# Designing a minibinder for a gamma-butyrobetaine hydroxylase-like domain

The target is a protein from unclassified Acidobacteriota that contains a gamma-butyrobetaine hydroxylase-like N-terminal domain. The sequence shown may be only part of it.

Target sequence: MPDPRTEPVSVKVLLTTGEGVVIEWRDAHQSRYTFPYLREQCPCATCRERRAQGQSVVASRVRGDLPMYQEPARALRAEPVGHYAVHFDFSDGHGTGIYSFEYFRRICPCEECKAARKAQEE

The binder has 69 residues and starts as: SSRVERIVRELIAIFAIWLDADFSINLEEWVERESFRYAKENGLSDEEAEEVARRVKELFRELKREKAS

In silico complex, binder last:
Amino acid sequence: MPDPRTEPVSVKVLLTTGEGVVIEWRDAHQSRYTFPYLREQCPCATCRERRAQGQSVVASRVRGDLPMYQEPARALRAEPVGHYAVHFDFSDGHGTGIYSFEYFRRICPCEECKAARKAQEE
Amino acid sequence: SSRVERIVRELIAIFAIWLDADFSINLEEWVERESFRYAKENGLSDEEAEEVARRVKELFRELKREKAS
Repeated sequence: MPDPRTEPVSVKVLLTTGEGVVIEWRDAHQSRYTFPYLREQCPCATCRERRAQGQSVVASRVRGDLPMYQEPARALRAEPVGHYAVHFDFSDGHGTGIYSFEYFRRICPCEECKAARKAQEE
Repeated sequence: SSRVERIVRELIAIFAIWLDADFSINLEEWVERESFRYAKENGLSDEEAEEVARRVKELFRELKREKAS
């Protein structure tokens, strides 16, 4: 049974402007994702393990003990995968994540979705 | 045939979600290849799958033109 919460009706991938991804869902919800956020939430096995260990999924830049400025991740390439997902190559060289529409919905950063996820973690 | 027509309608509905996507590939060519593959997975002959692919690509182009105007 398709779930309207995870069934997209429109997917905007704003690669040229670097604005990110906008998805309109069949339940009328809209999700907006920046590319830095998508990079942080990459679903690949390596990134999942790093997050589980409390580690950053993006390599740190340092000079001695001083953190250095790091440019926010951008998507350099984007392409559809089957009928269900999007793949990105990011500016830090990372390109192993495949973002299904179910996963996109699960990580929606809006305040409503964040509150719902927080309530479920109890 | 009615199978070809049904599959064309299914595919155009699926691919319409991408009309505003700024992908790094030639999306029309990708749509053509995926339509052929889907048609073959659904048991259509090579000739029928080629017809599906051509028609879905043409419809996708038409939808893009309508949306851009």

The target's site spans two stretches of strand and loop, P8–T16 and R77–V86, along with F101 from a helix. All structures here are models, and all binding outcomes are predicted from them rather than measured.

Each candidate carries one or more binder mutations and is compared with the parent, the best design up to that point.

## The binder's loop and first helix

Binder D22 pairs its backbone with target V13, touches L15, and hydrogen-bonds to T16 and to the backbone of L15 and T16. What happens to predicted affinity when D22→F is introduced?

Prediction: Affinity falls. F22 keeps the V13 pairing and rests against target L14, but the bonds to L15 and T16 disappear. A nonpolar ring probably cannot make up for them.

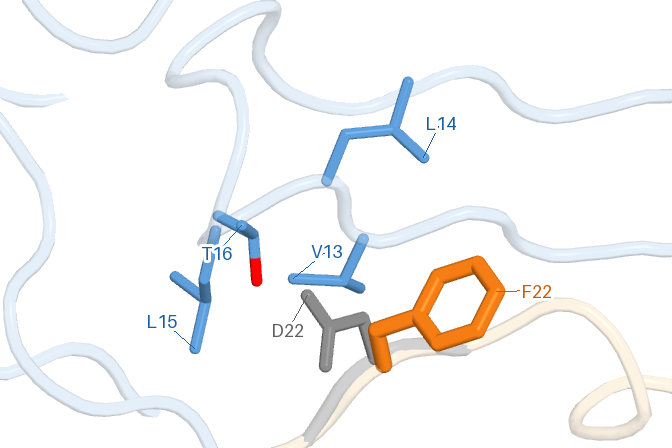
D22→F near target V13, L14, L15 and T16, with the old side chain gray, the new one orange and target residues blue. These views use one predicted model apiece and draw its polar contacts as dashes; some don't hold up in repeat predictions, and the text doesn't count them.

Binder L11, in the first helix, only grazes target H83. What is the net effect of L11→I on modelled binding?

Prediction: Essentially none, and the parent stays. I11 makes no lasting target contact. Binder D22 loses its bond to L15 and Y38 its contact with H83, apparently at little cost.

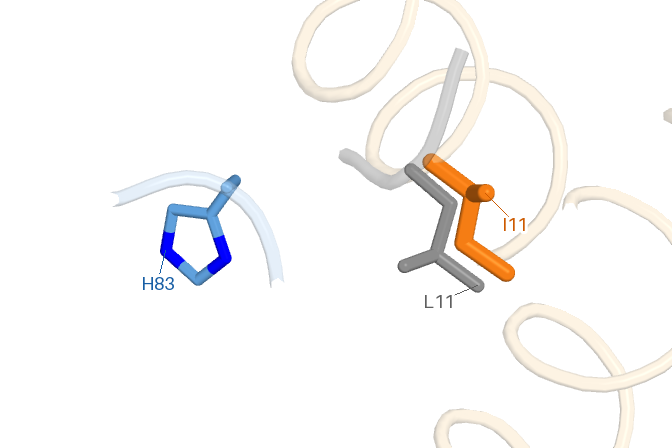
L11→I near target H83.

Binder D22 bonds to the target's L15–T16 loop. Does the D22→Y variant retain less predicted affinity than the parent?

Prediction: Yes, it retains less. Only the backbone pairing with V13 survives. Despite its hydroxyl, tyrosine fails to replace aspartate's bonds, suggesting that this spot suits a short polar group.

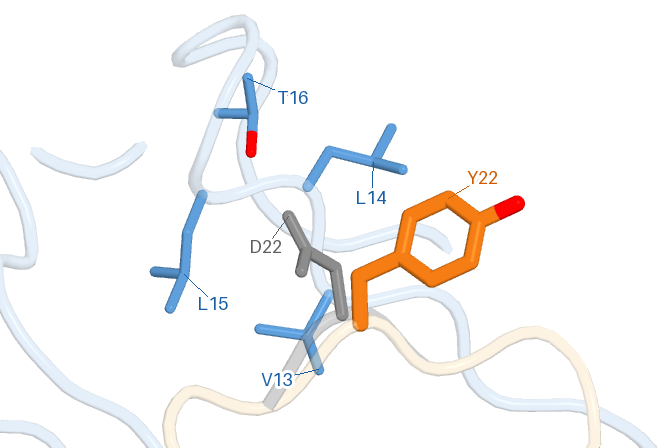
D22→Y near target V13, L14, L15 and T16.

Binder I14 and F15 lie against target H83, and A21 against V13. Is modelled binding preserved in the I14→K/F15→W/A21→P variant?

Prediction: Yes, essentially preserved, so the parent is kept. The new residues hold the old contacts, and W15 also reaches target G82. Binder I17 and W18 gain H83 as Y38 loses it, and W18 bonds to the G82 backbone. Individual gains and losses may cancel.

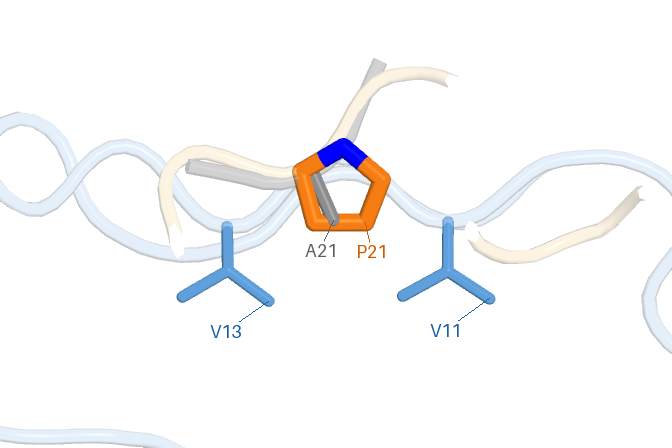
A21→P near target V11 and V13.

## The hydrophobic patch and strand edges

Binder W18 sits against target V11, P80, V86 and F101. How does predicted affinity respond to W18→Y?

Prediction: Affinity rises, and this candidate becomes the parent. Y18 keeps V11, P80 and F101 and hydrogen-bonds to the G82 backbone. Binder F23 takes over V86 and I17 gains V11, though D22 loses its bond to L15. The smaller ring may let its neighbors settle in while its hydroxyl anchors it.

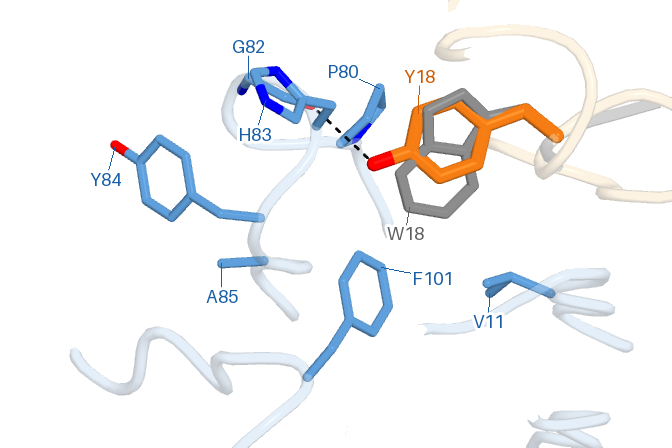
W18→Y near target V11, P80, G82 and F101.

Binder S24, in the loop, touches target R77 and hydrogen-bonds with the A78 backbone, partly through its own backbone. What does S24→P do to modelled binding overall?

Prediction: A large net loss. P24 touches L15 and A78 without hydrogen bonding, and binder I25 loses E79. Proline lacks both a backbone NH and a hydroxyl, which likely explains the lost bonds.

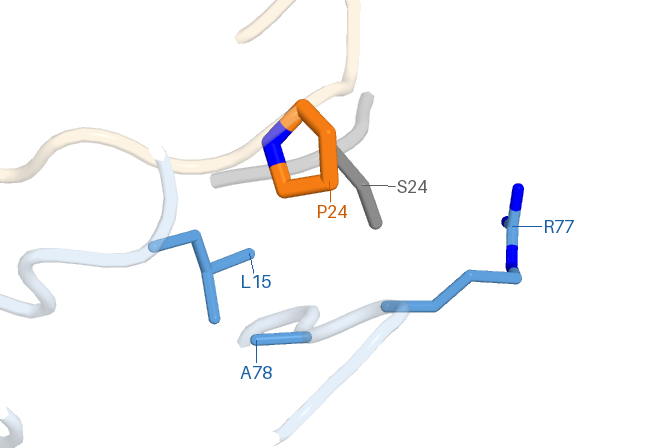
S24→P near target L15, R77 and A78.

Binder F23 nestles among target V13, A78, E79, P80 and V86. Is less affinity expected for F23→M than for the parent?

Prediction: Yes, less. M23 touches the same residues and binder L27 gains P80, but Y18 loses its G82 bond. A flexible chain probably fills this patch less snugly than a flat ring.

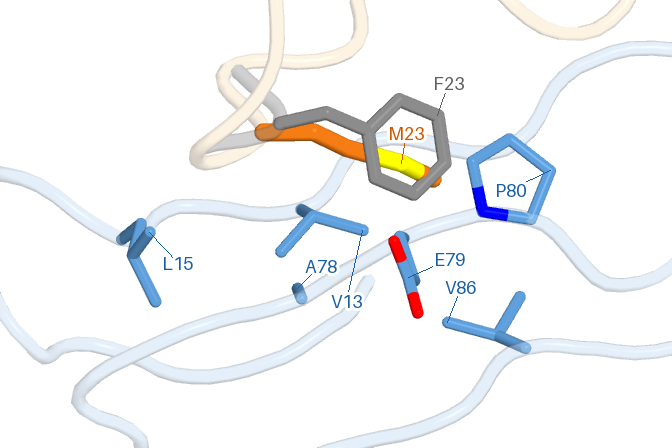
F23→M near target V13, A78, E79, P80 and V86.

The partners of binder F23 are mostly nonpolar. Does predicted binding hold up with F23→N?

Prediction: No, it is greatly reduced. The binder shifts, and N23 leaves the patch to touch target K12 and bond with the V11 and V13 backbone. Binder D22 forms a salt bridge with K12 and cedes its V13 pairing to S24, while Y18 loses G82 and F101. The new polar contacts seem a poor exchange for a hydrophobic anchor.

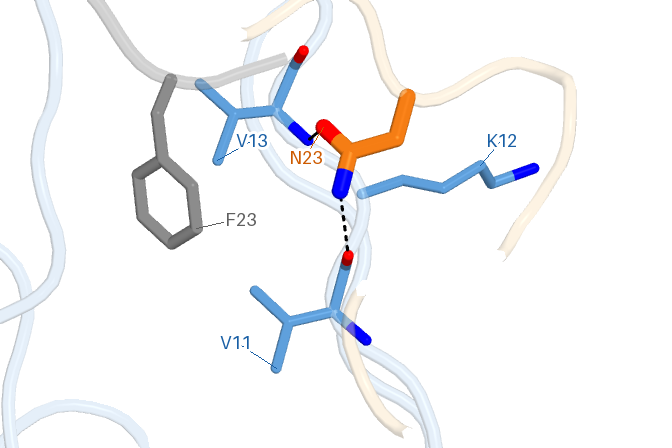
F23→N near target V11, K12 and V13, with the parent laid onto the variant's pose.

Binder I17 touches target P8, V9, V11 and F101 and pairs its backbone with V11. What happens to computed affinity with I17→S?

Prediction: Affinity falls. S17 keeps the pairing and touches P8, V9 and S10, but no longer covers V11 or F101, probably because it is too small and polar. Binder A21 gains a backbone bond to V11, while Y18 and D22 lose theirs to the G82 and T16 backbone.

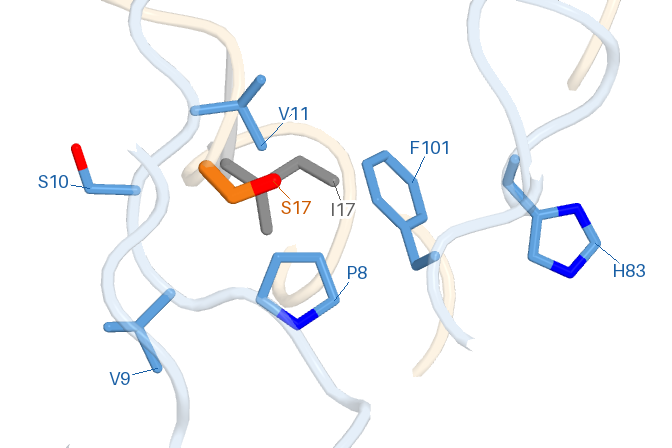
I17→S near target P8, V9, S10, V11 and F101.

Binder F23 spans the patch between target V13 and P80. What is the net effect of F23→H on predicted binding?

Prediction: A large net loss. The variant cannot be placed reliably on the target, so its contacts are unknown. A smaller, polar ring appears unable to stand in for phenylalanine.

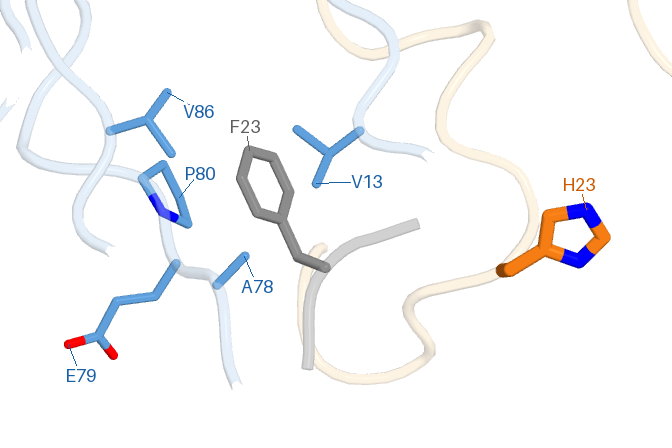
F23→H near target V13, A78, E79, P80 and V86, with the variant laid onto the parent's pose.

## Around target G82 and H83

Binder I14 leans on target H83. Does I14→A leave the binder with less predicted affinity?

Prediction: No, it holds more, and this becomes the parent. A14 still touches H83, and binder F15 and Y18 now do too. Removing bulk may let H83 sit closer to those rings.

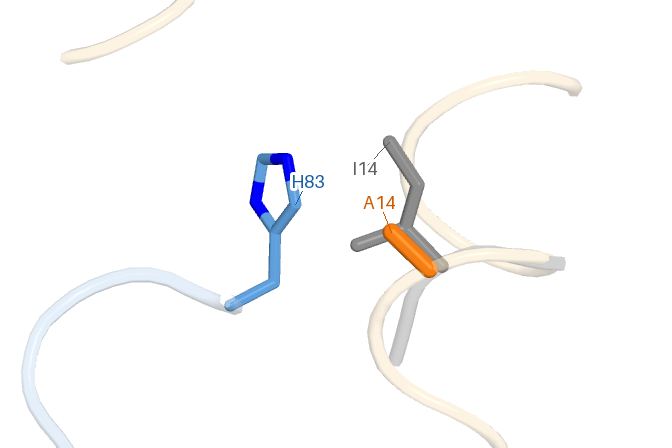
I14→A near target H83.

Binder Y18 touches target V11, P80, H83 and F101 and bonds to the G82 backbone. Is modelled binding preserved with Y18→F?

Prediction: No, it is reduced. F18 keeps the ring contacts but loses the hydrogen bond. Since only the hydroxyl is removed, that bond very likely contributes.

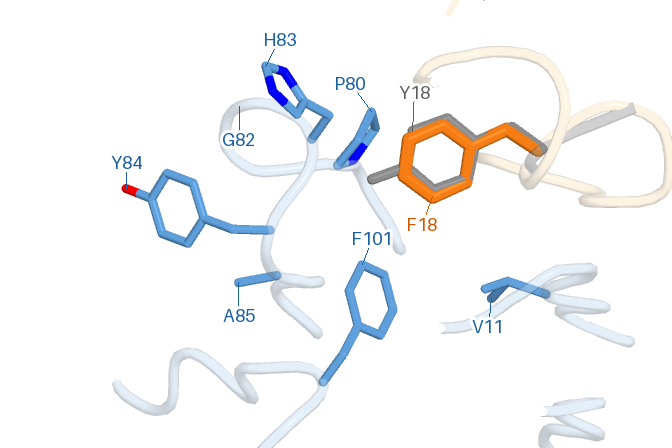
Y18→F near target V11, P80, G82, H83 and F101.

## The P80 surface and the binder's framework

Binder S2 has no regular target partner, D20 touches target K12, and F23 fills the patch beside P80. What happens to predicted affinity with S2→E/D20→G/F23→M?

Prediction: Affinity falls. E2 finds no partner, G20 only brushes V11 and K12, and M23 keeps the old contacts. Binder A21 loses V13, L27 gains P80, and D22 regains its L15 bond. Methionine is a plausible cause, though this candidate does not isolate it.

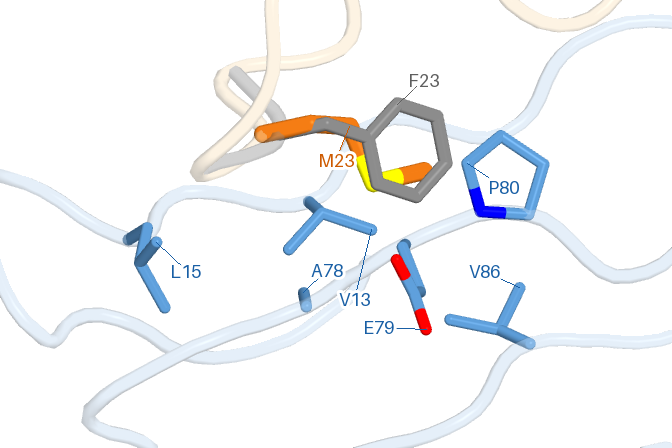
F23→M within the triple mutant, near target V13, A78, E79, P80 and V86.

In this parent, which carries A14, binder F23 still touches target V13, A78, E79, P80 and V86. What is the net effect of F23→M alone on modelled binding?

Prediction: A large net loss. M23 keeps those partners, while binder A21 loses V13 and L27 gains P80. Fit again seems to matter, but the contacts do not explain why the loss exceeds the triple mutant's.

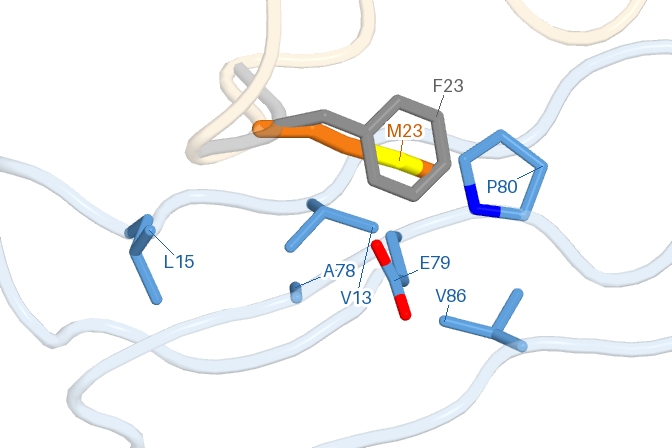
F23→M alone, near target V13, A78, E79, P80 and V86.

Binder W30, in the second helix, covers target P80 and G82. Does W30→T retain less computed affinity than the parent?

Prediction: Yes, far less. T30 reaches only P80. Binder Y18 swaps its G82 bond for one to the A85 backbone and loses H83. I25 loses P80, although L27 gains it and F15 gains G82. The broad indole probably both covers this surface and braces its neighbors.

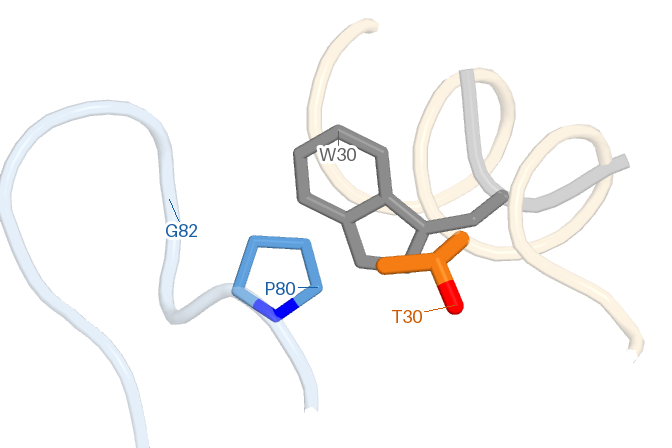
W30→T near target P80 and G82.

Binder I7 and A53, in the first and third helices, have no lasting target contacts, and E34 just skims target G82. Is predicted binding preserved with I7→L/E34→D/A53→G?

Prediction: Preserved and improved, making this the parent. L7 and G53 remain without partners, D34 still skims G82, and binder A21 loses V13. The contacts do not explain the gain, and no single mutation can be credited.

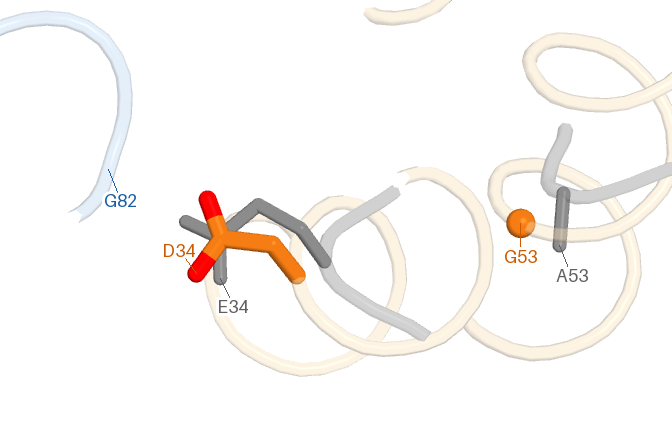
E34→D and A53→G, with target G82.

Binder R9 and E32 make no regular contact with the target, while F23 occupies the patch beside target P80. What happens to predicted affinity with R9→E/F23→M/E32→R?

Prediction: Affinity falls. E9 and R32 gain no partners. M23 keeps the patch contacts and pairs its backbone with target A78, but binder S24 loses that pairing and its R77 contact. Y18 loses H83 and bonds to A85, and D22 gains bonds to L15. The loss fits methionine's earlier results, though the charge swaps may contribute.

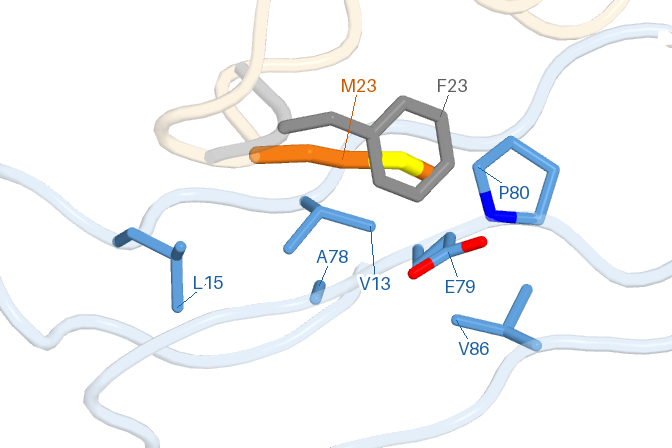
F23→M within this triple mutant, near target V13, A78, E79, P80 and V86.

## What the target wants from a binder

The best design carries I7→L/I14→A/W18→Y/E34→D/A53→G. It is predicted to bind far better than the starting design, with a confidently modelled interface.

Final sequence: SSRVERLVRELIAAFAIYLDADFSINLEEWVERDSFRYAKENGLSDEEAEEVGRRVKELFRELKREKAS

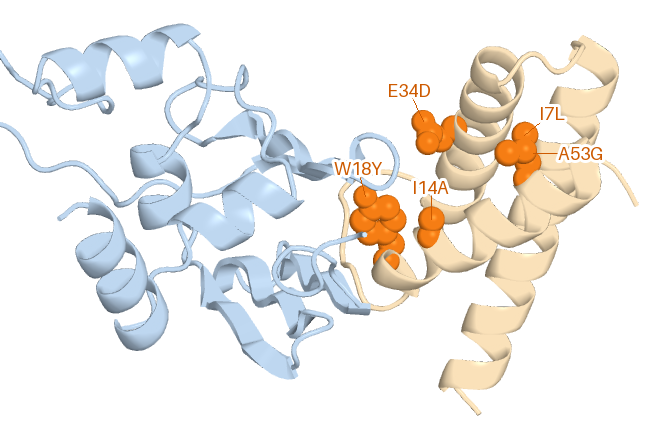
The final complex, with the target pale blue, the binder pale orange and side chains that differ from the start as orange spheres.

The predictions favor a hydrophobic center on the binder: F23 among target V13, A78, P80 and V86, I17 against V11 and F101, and W30 over P80 and G82. At binder position 18 they prefer tyrosine, which combines a ring with a hydroxyl that can reach the G82 backbone. At position 14, beside target H83, they prefer alanine to isoleucine.

Around that center they favor short polar residues, with binder D22 bonding to target T16 and S24 to A78. Backbone pairing joins binder positions 17, 22 and 24 to target V11, V13 and A78, respectively.

The predictions argue against aromatic rings at binder position 22, proline at 24, small polar residues at 17 or 30, and loss of the hydroxyl at 18. At position 23 they disfavor every replacement tried, even methionine, which touches the same target residues as phenylalanine.